Single-residue changes in a nanobody designed against a GIY-YIG domain-containing protein

The target was a GIY-YIG domain-containing protein from Bacteroidota, and the sequence used may represent one domain of it. The site addressed by the binder, a nanobody (VHH), spanned strand residues, neighboring loops and parts of the helices.

Target sequence: MRDICCYILWSDMLMKFYTGACQFSLKDRIEKHNNGFYRGQHFSKQANDWRLFLKIEAIDYSHTIRIEQKVKSMKSSINIRNLKKYPELVENLKDSTRN

Starting nanobody sequence: QVQLVESGGGLVRPGGSLRLSCAASGSSLSDYDMGWYRQAPGKQRELVARITRGGGPGYADSVKGRFTISRDNAKNAVYLQMNSLKPEDTAVYYCNAADILDVDDQYWGQGTQVTVSS

This is the structural model for those sequences.
Amino acid sequence: MRDICCYILWSDMLMKFYTGACQFSLKDRIEKHNNGFYRGQHFSKQANDWRLFLKIEAIDYSHTIRIEQKVKSMKSSINIRNLKKYPELVENLKDSTRN
Amino acid sequence: QVQLVESGGGLVRPGGSLRLSCAASGSSLSDYDMGWYRQAPGKQRELVARITRGGGPGYADSVKGRFTISRDNAKNAVYLQMNSLKPEDTAVYYCNAADILDVDDQYWGQGTQVTVSS
Repeated sequence: MRDICCYILWSDMLMKFYTGACQFSLKDRIEKHNNGFYRGQHFSKQANDWRLFLKIEAIDYSHTIRIEQKVKSMKSSINIRNLKKYPELVENLKDSTRN
Repeated sequence: QVQLVESGGGLVRPGGSLRLSCAASGSSLSDYDMGWYRQAPGKQRELVARITRGGGPGYADSVKGRFTISRDNAKNAVYLQMNSLKPEDTAVYYCNAADILDVDDQYWGQGTQVTVSS
């Protein structure tokens, strides 16, 4: 099954979130981050302990990109943690980015 | 459920070495990323070393070049070789097993004390 989603990862080593978009296997995507597969220009290569914090399913890949952009604009770890704590915020995010 | 038991801690002089072991029961470690954390008195617990299920290691800057994490899935165990120990390494060391697809699916050992003192 394909994972069409925006994903938010957490690293205890860095104490930071990372946000990305996925079209195929989310597990494979996270493993690529953790084994340094994304070279040079990816923040995620600074750690090998990325774990899924939140998965936000989308209707298609363009929707995942719009969600990803909105999440990245949040800038605040409190705002990102609130997405997991309050499911209605995730639904509002998905709805407001549908088109 | 995974149960983790650390061993190998103790008292050692500065410059010395210790090897910590983490034995697992209940489930195979082969599906988990493994880590060693430490907590000194009055401080927050911190990630010291992590090894992916595929064997890729990573280290905190404070221990790079001195500590080596390894795993042996056949023995269901994870190890931390600690060389050139400093008083600043004094802490309780905890083994951690984590699923990369669920931040809430992780297991901790009881901890083993490492004391580096003259």

Residues were numbered sequentially along each chain, without an antibody numbering scheme. All structures and binding effects were predicted by computation, and none was measured experimentally.

In the starting model, binder CDR3 residues Ile100 and Val103 formed backbone-to-backbone hydrogen bonds with Leu52 in a target strand. In the same loop, Asp104 formed a salt bridge with target Lys84, and Gln106 hydrogen-bonded to target Arg51. CDR2 met target Asn48 through Arg50, Thr52 and Gly56, and target Glu31 through Arg53. Framework residues Tyr37 and Leu47 lay against the target loop containing Asp12. Each mutant was made from and compared with the baseline, the best design up to that point, which was initially the starting nanobody.

(1) The T52Q mutant underperformed the baseline in silico by a wide margin. Binder Thr52, in CDR2, had rested against the target loop residue Asn48, whereas the glutamine variant could not be placed reliably on the target. A longer, more flexible side chain may have fitted poorly where the compact threonine sat, but there were no dependable new contacts to confirm this.

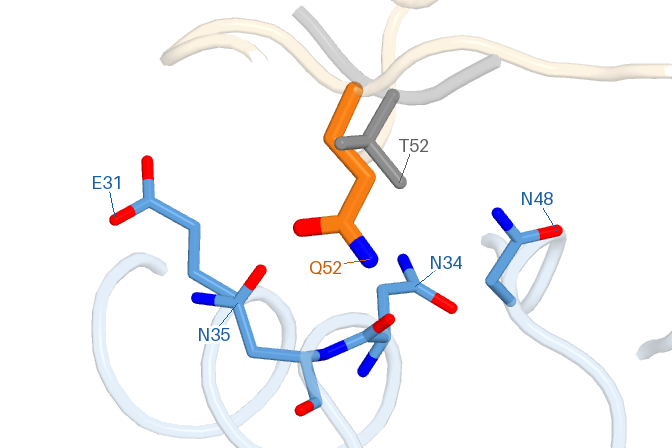
The T52Q change, with the old side chain in gray, the new one in orange, and target Glu31, Asn34, Asn35 and Asn48 in blue. Here and below, any dashes link polar atoms that lie close in one sampled model; only those that persist from model to model count as bonds in the text.

(2) Y59Q was computed to be about neutral, and the baseline was kept. Binder Tyr59, in CDR2, only grazed target Met13, and glutamine did the same. The aromatic ring therefore appeared to contribute little at this edge of the interface.

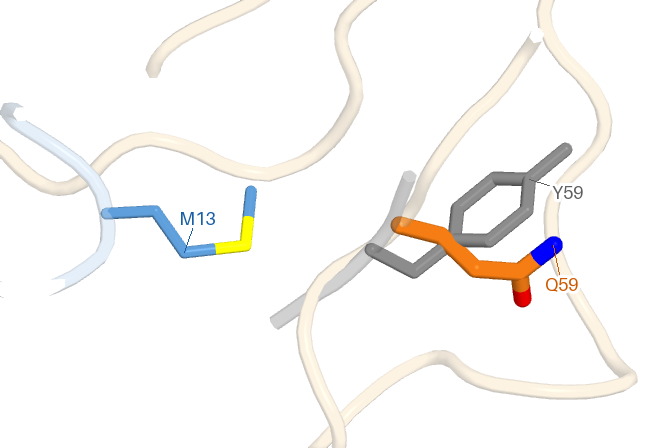
The Y59Q change beside target Met13.

(3) The R53N change was computed to be unfavorable. Binder Arg53 had formed a salt bridge with Glu31 on a target helix, while lying near the like charge of target Lys27. Asparagine held no consistent contact with the target. Binder Val103 gained packing against target Arg51 and Leu52, but the contacts of binder Arg50 and Thr52 with target Asn48 were lost, as was that of binder Leu47 with target Asp12. The salt bridge was probably worth more than any relief of repulsion.

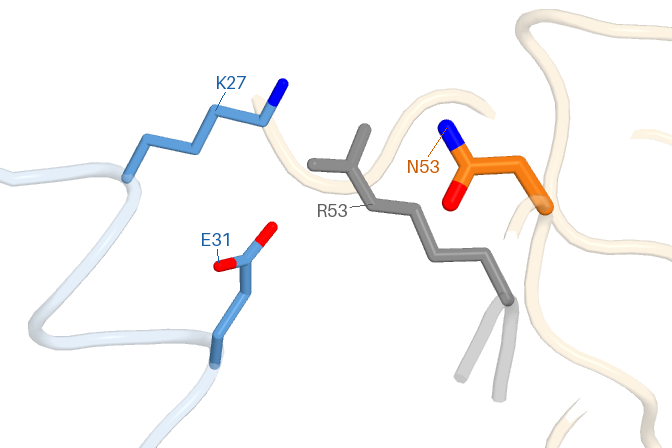
The R53N change with target Lys27 and Glu31.

(4) With Q106E, the nanobody greatly underperformed in silico. Binder Gln106 had hydrogen-bonded to target Arg51, and the mutant yielded no trustworthy model of the complex. Glutamate might seem a natural partner for arginine, so the old contact did not explain the result. The cost of burying a charge or the loss of the amide's hydrogen-bond donor could have contributed.

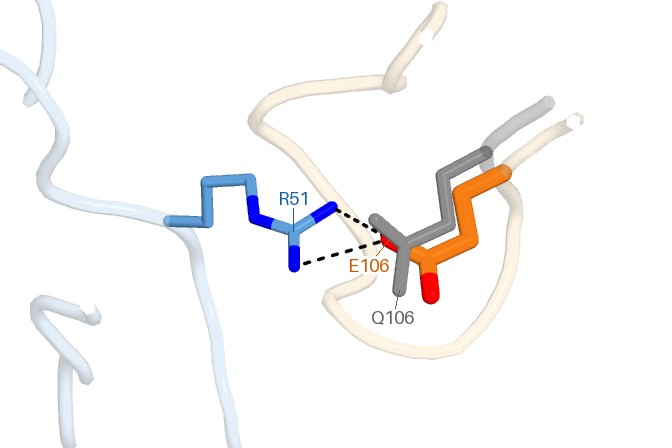
The Q106E change next to target Arg51.

(5) A98G outperformed the baseline in silico and was carried forward. Binder Ala98, in CDR3, had packed against the target strand residue Arg51, which glycine hardly reached. In exchange, binder Asn96 gained a hydrogen bond to that arginine, and binder Val103 gained packing against it and target Leu52. Removing the methyl group may have provided the room or backbone freedom for neighboring residues to settle onto the strand.

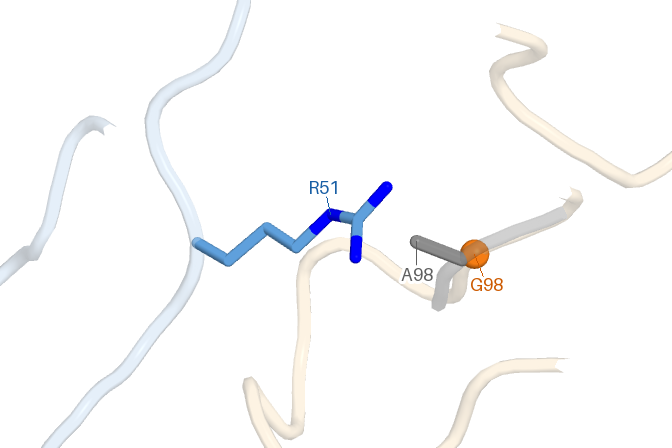
The A98G change beside target Arg51.

(6) I100K, made in the A98G baseline, was computed to be strongly unfavorable. Binder Ile100 had packed against Ile30 and Glu31 of the target helix while its backbone paired with target Leu52. With lysine, no binding arrangement was predicted with confidence. Although target Glu31 offered an opposite charge, a flexible, charged side chain was probably a poor substitute for branched hydrophobic packing.

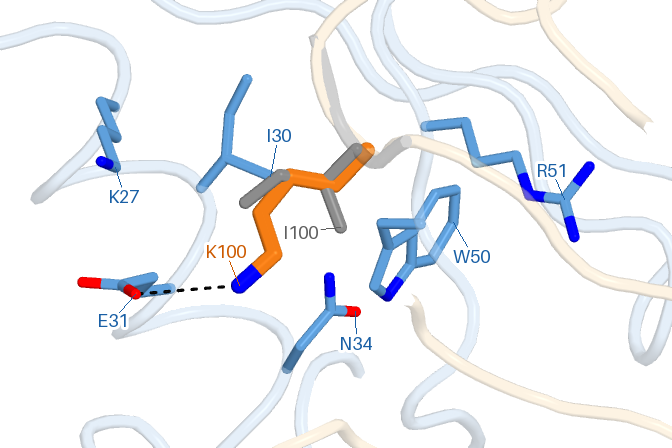
The I100K change among target Lys27, Ile30, Glu31, Asn34, Trp50 and Arg51.

(7) The D104N mutant underperformed in silico. The salt bridge between binder Asp104 and target Lys84 dwindled to a marginal contact, and binder Val103 lost its packing against target Leu52. Because asparagine is nearly the same size as aspartate, the negative charge was the likely source of this position's value.

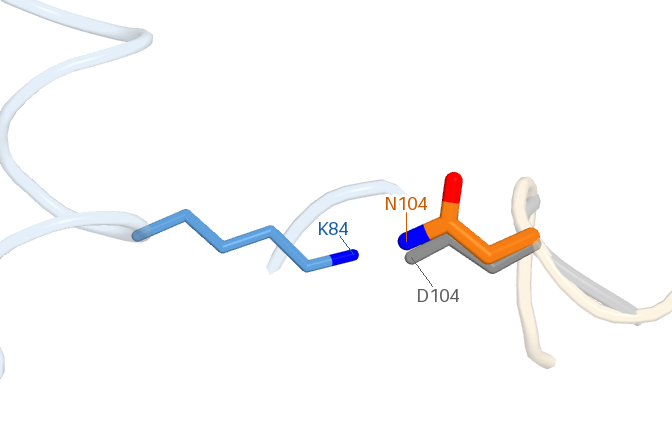
The D104N change with target Lys84.

(8) Computation found G56E highly unfavorable. Binder Gly56, in CDR2, had made a backbone hydrogen bond to target Asn48. Glutamate found no lasting partner on the target, and the nanobody shifted position. Glycine permits tight turns and close approaches that other residues resist, and this loop may have depended on either.

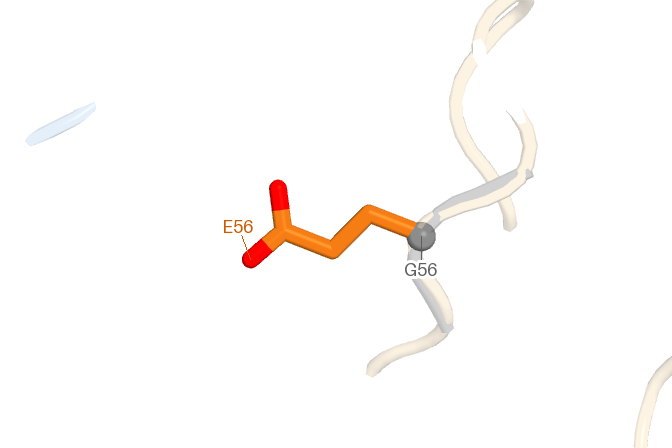
The G56E change, with the old binder superimposed on the new pose and no target residue near enough to be drawn.

(9) T52Q, now combined with A98G, again fell far short of the baseline in silico. Binder Thr52 had still packed against target Asn48, and once more the glutamine variant had no reliable placement. The change in CDR3 evidently had not made this CDR2 position more tolerant.

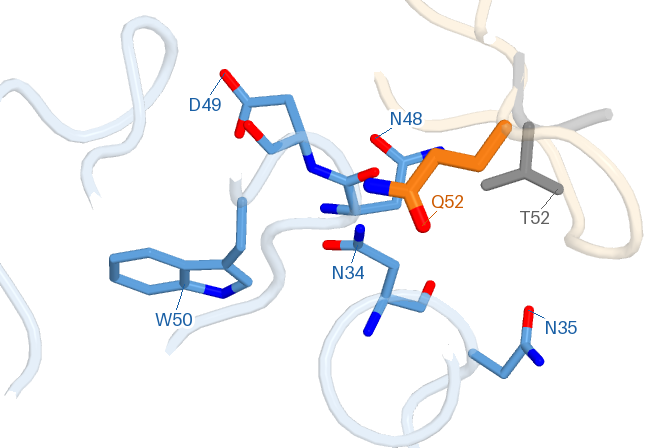
The T52Q variant superimposed on the earlier design's pose, with target Asn34, Asn35, Asn48, Asp49 and Trp50.

(10) The L101F mutant underperformed severely in silico. Binder Leu101, in CDR3, had lain against target Lys27, and phenylalanine reached both Lys27 and Ile30. However, the nanobody moved: binder Tyr37 lost its hydrogen bond to target Asp12, binder Leu47 lost its packing on the same residue, and binder Arg50 no longer packed against target Asp49. Accommodating the ring at the helix seemed to cost contacts on the other side of the interface.

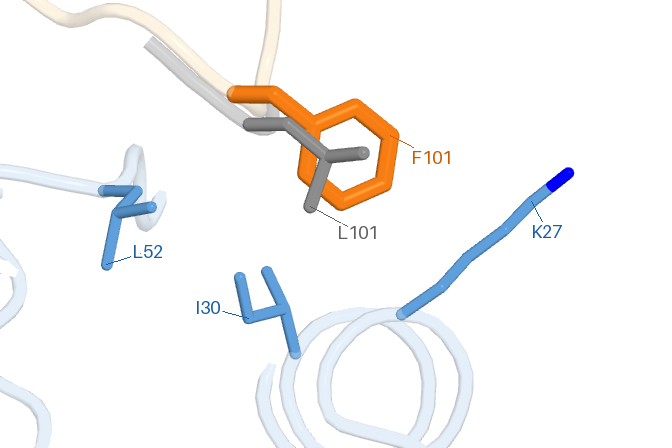
The L101F change with target Lys27, Ile30 and Leu52.

(11) T52L was computed to be very unfavorable. Whereas binder Thr52 had packed against target Asn48, leucine merely brushed target Glu31. The salt bridge of binder Arg53 to that glutamate disappeared, along with the Tyr37 hydrogen bond and Leu47 packing that joined the framework to target Asp12. Since both polar glutamine and nonpolar leucine fared badly, size or shape was the likelier constraint at this position.

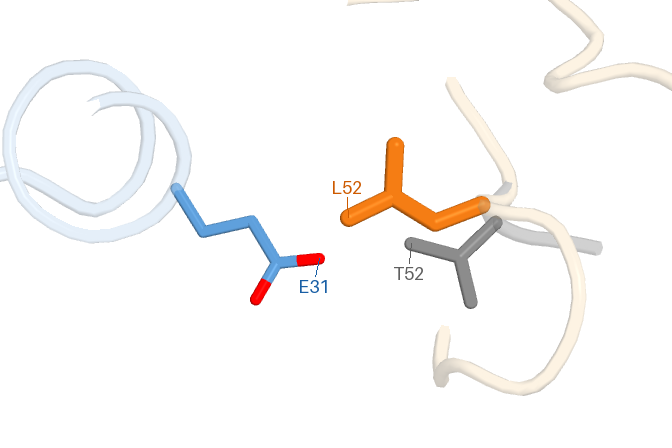
The T52L change near target Glu31, with the old binder superimposed on the new pose.

(12) The R50S change was computed to be favorable and joined A98G in the baseline. Binder Arg50, in CDR2, had packed against target Asn48 and Asp49 and made a backbone hydrogen bond to Asn48, but it also placed a positive charge near target Arg51. Serine gave up the packing and hydrogen-bonded to target Asn48. The gain plausibly came from removing charge repulsion or bulk beside this loop.

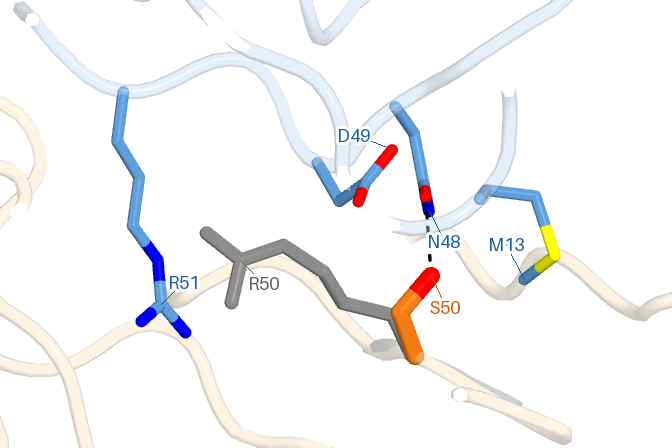
The R50S change with target Met13, Asn48, Asp49 and Arg51.

(13) In silico, I100Y greatly underperformed the new baseline. Tyrosine kept the isoleucine's packing against target Ile30 and Glu31 and its backbone bond to target Leu52, and added packing against target Lys27 and a hydrogen bond to Glu31. Binder Arg53, however, lost its salt bridge with that glutamate, perhaps because tyrosine competed for it. Together with I100K, this suggested a preference for a moderately sized aliphatic side chain.

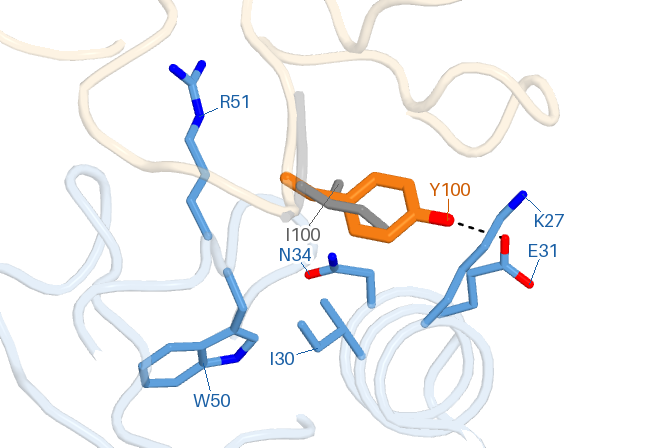
The I100Y change among target Lys27, Ile30, Glu31, Asn34, Trp50 and Arg51.

(14) S50T performed about as well as the baseline in silico, and serine was retained. Threonine traded the hydrogen bond to target Asn48 for packing against target Asp49, while binder Pro57 gained a backbone hydrogen bond to target Asn48. The similar outcomes of these two small residues suggested that the earlier gain owed more to removing arginine than to serine's particular bond.

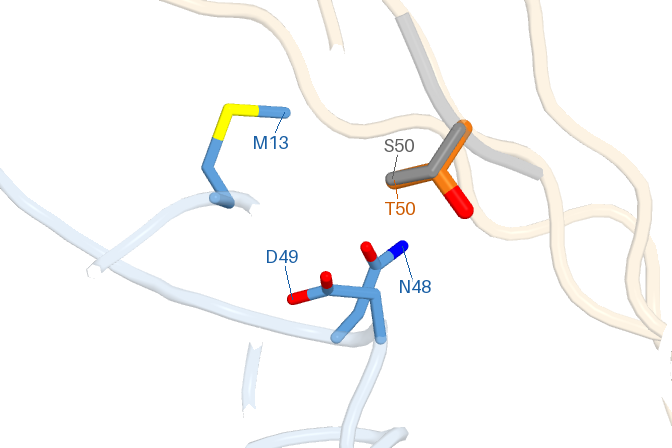
The S50T change with target Met13, Asn48 and Asp49.

(15) D102E was computed to be strongly unfavorable. Binder Asp102, in CDR3, had made only glancing contact with target Leu52, yet the glutamate variant gave no dependable complex. The contacts did not account for this. The residue lay between binder Ile100 and Val103, which both paired with the target strand, so aspartate may have helped to shape that turn.

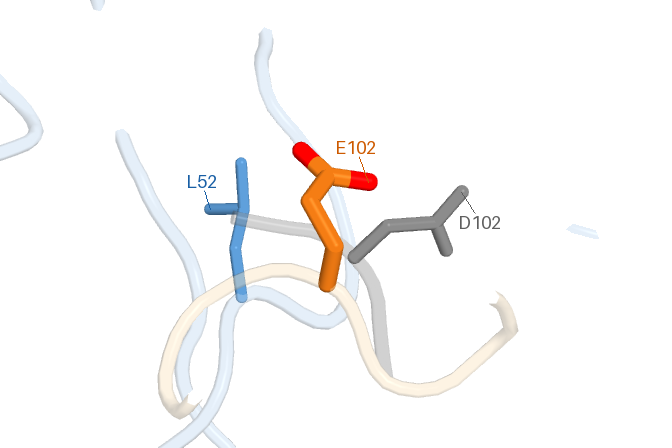
The D102E variant superimposed on the earlier design's pose, beside target Leu52.

(16) The D33Q mutant outperformed the baseline in silico and replaced it. Binder Asp33, in CDR1, had been at the limit of contact with target Asn34, Asn48 and Arg51. Glutamine formed a hydrogen bond to the backbone of target Asn48. Its extra length and amide donor probably allowed an interaction that aspartate could not make.

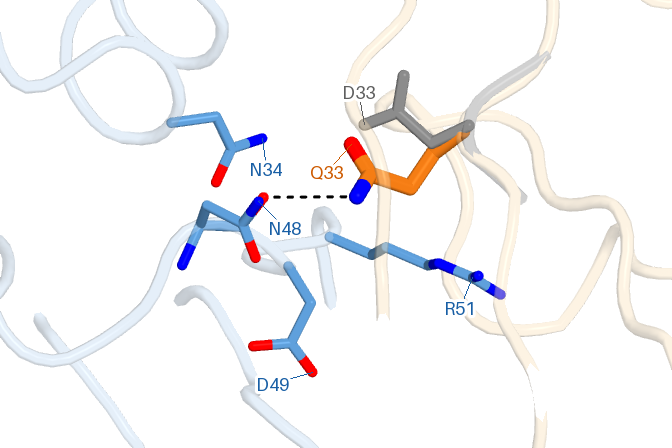
The D33Q change with target Asn34, Asn48, Asp49 and Arg51.

The best design overall carried D33Q, R50S and A98G. It far outperformed the starting nanobody in silico, and its interface was predicted with confidence.

Final nanobody sequence: QVQLVESGGGLVRPGGSLRLSCAASGSSLSDYQMGWYRQAPGKQRELVASITRGGGPGYADSVKGRFTISRDNAKNAVYLQMNSLKPEDTAVYYCNAGDILDVDDQYWGQGTQVTVSS

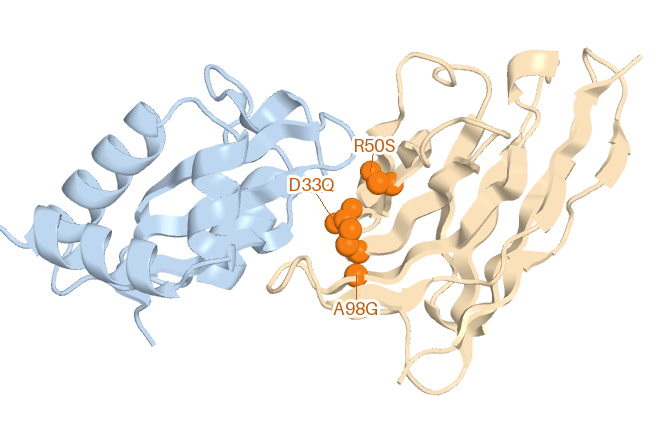
The whole final complex, with the target in pale blue, the binder in pale orange, and the side chains that differ from the start as orange spheres.

Along the target strand and adjoining helices, the predictions favored a CDR3 whose backbone paired with target Leu52 through Ile100 and Val103. Aliphatic side chains supplied the packing: binder Ile100 against target Ile30 and Glu31, Leu101 against target Lys27, and Val103 against target Trp10, Arg51, Leu52 and Phe53. Target Arg51 was best met by the neutral amides of binder Asn96 and Gln106, with glycine at position 98. The salt bridges from binder Arg53 to target Glu31 and from binder Asp104 to target Lys84 were both predicted to be worth keeping.

Around target Asn48, the predictions favored a binder with glutamine at position 33, serine or threonine at 50, compact threonine at 52 and glycine at 56. Framework Tyr37 and Leu47 were never varied, but their contacts with target Asp12 persisted in every baseline. The predictions disfavored longer side chains at binder positions 52, 56 and 102, arginine at 50, lysine or tyrosine at 100, phenylalanine at 101, glutamate at 106, and neutralizing either salt bridge. Extra local contact from a bulkier residue brought no predicted benefit when established contacts were lost elsewhere.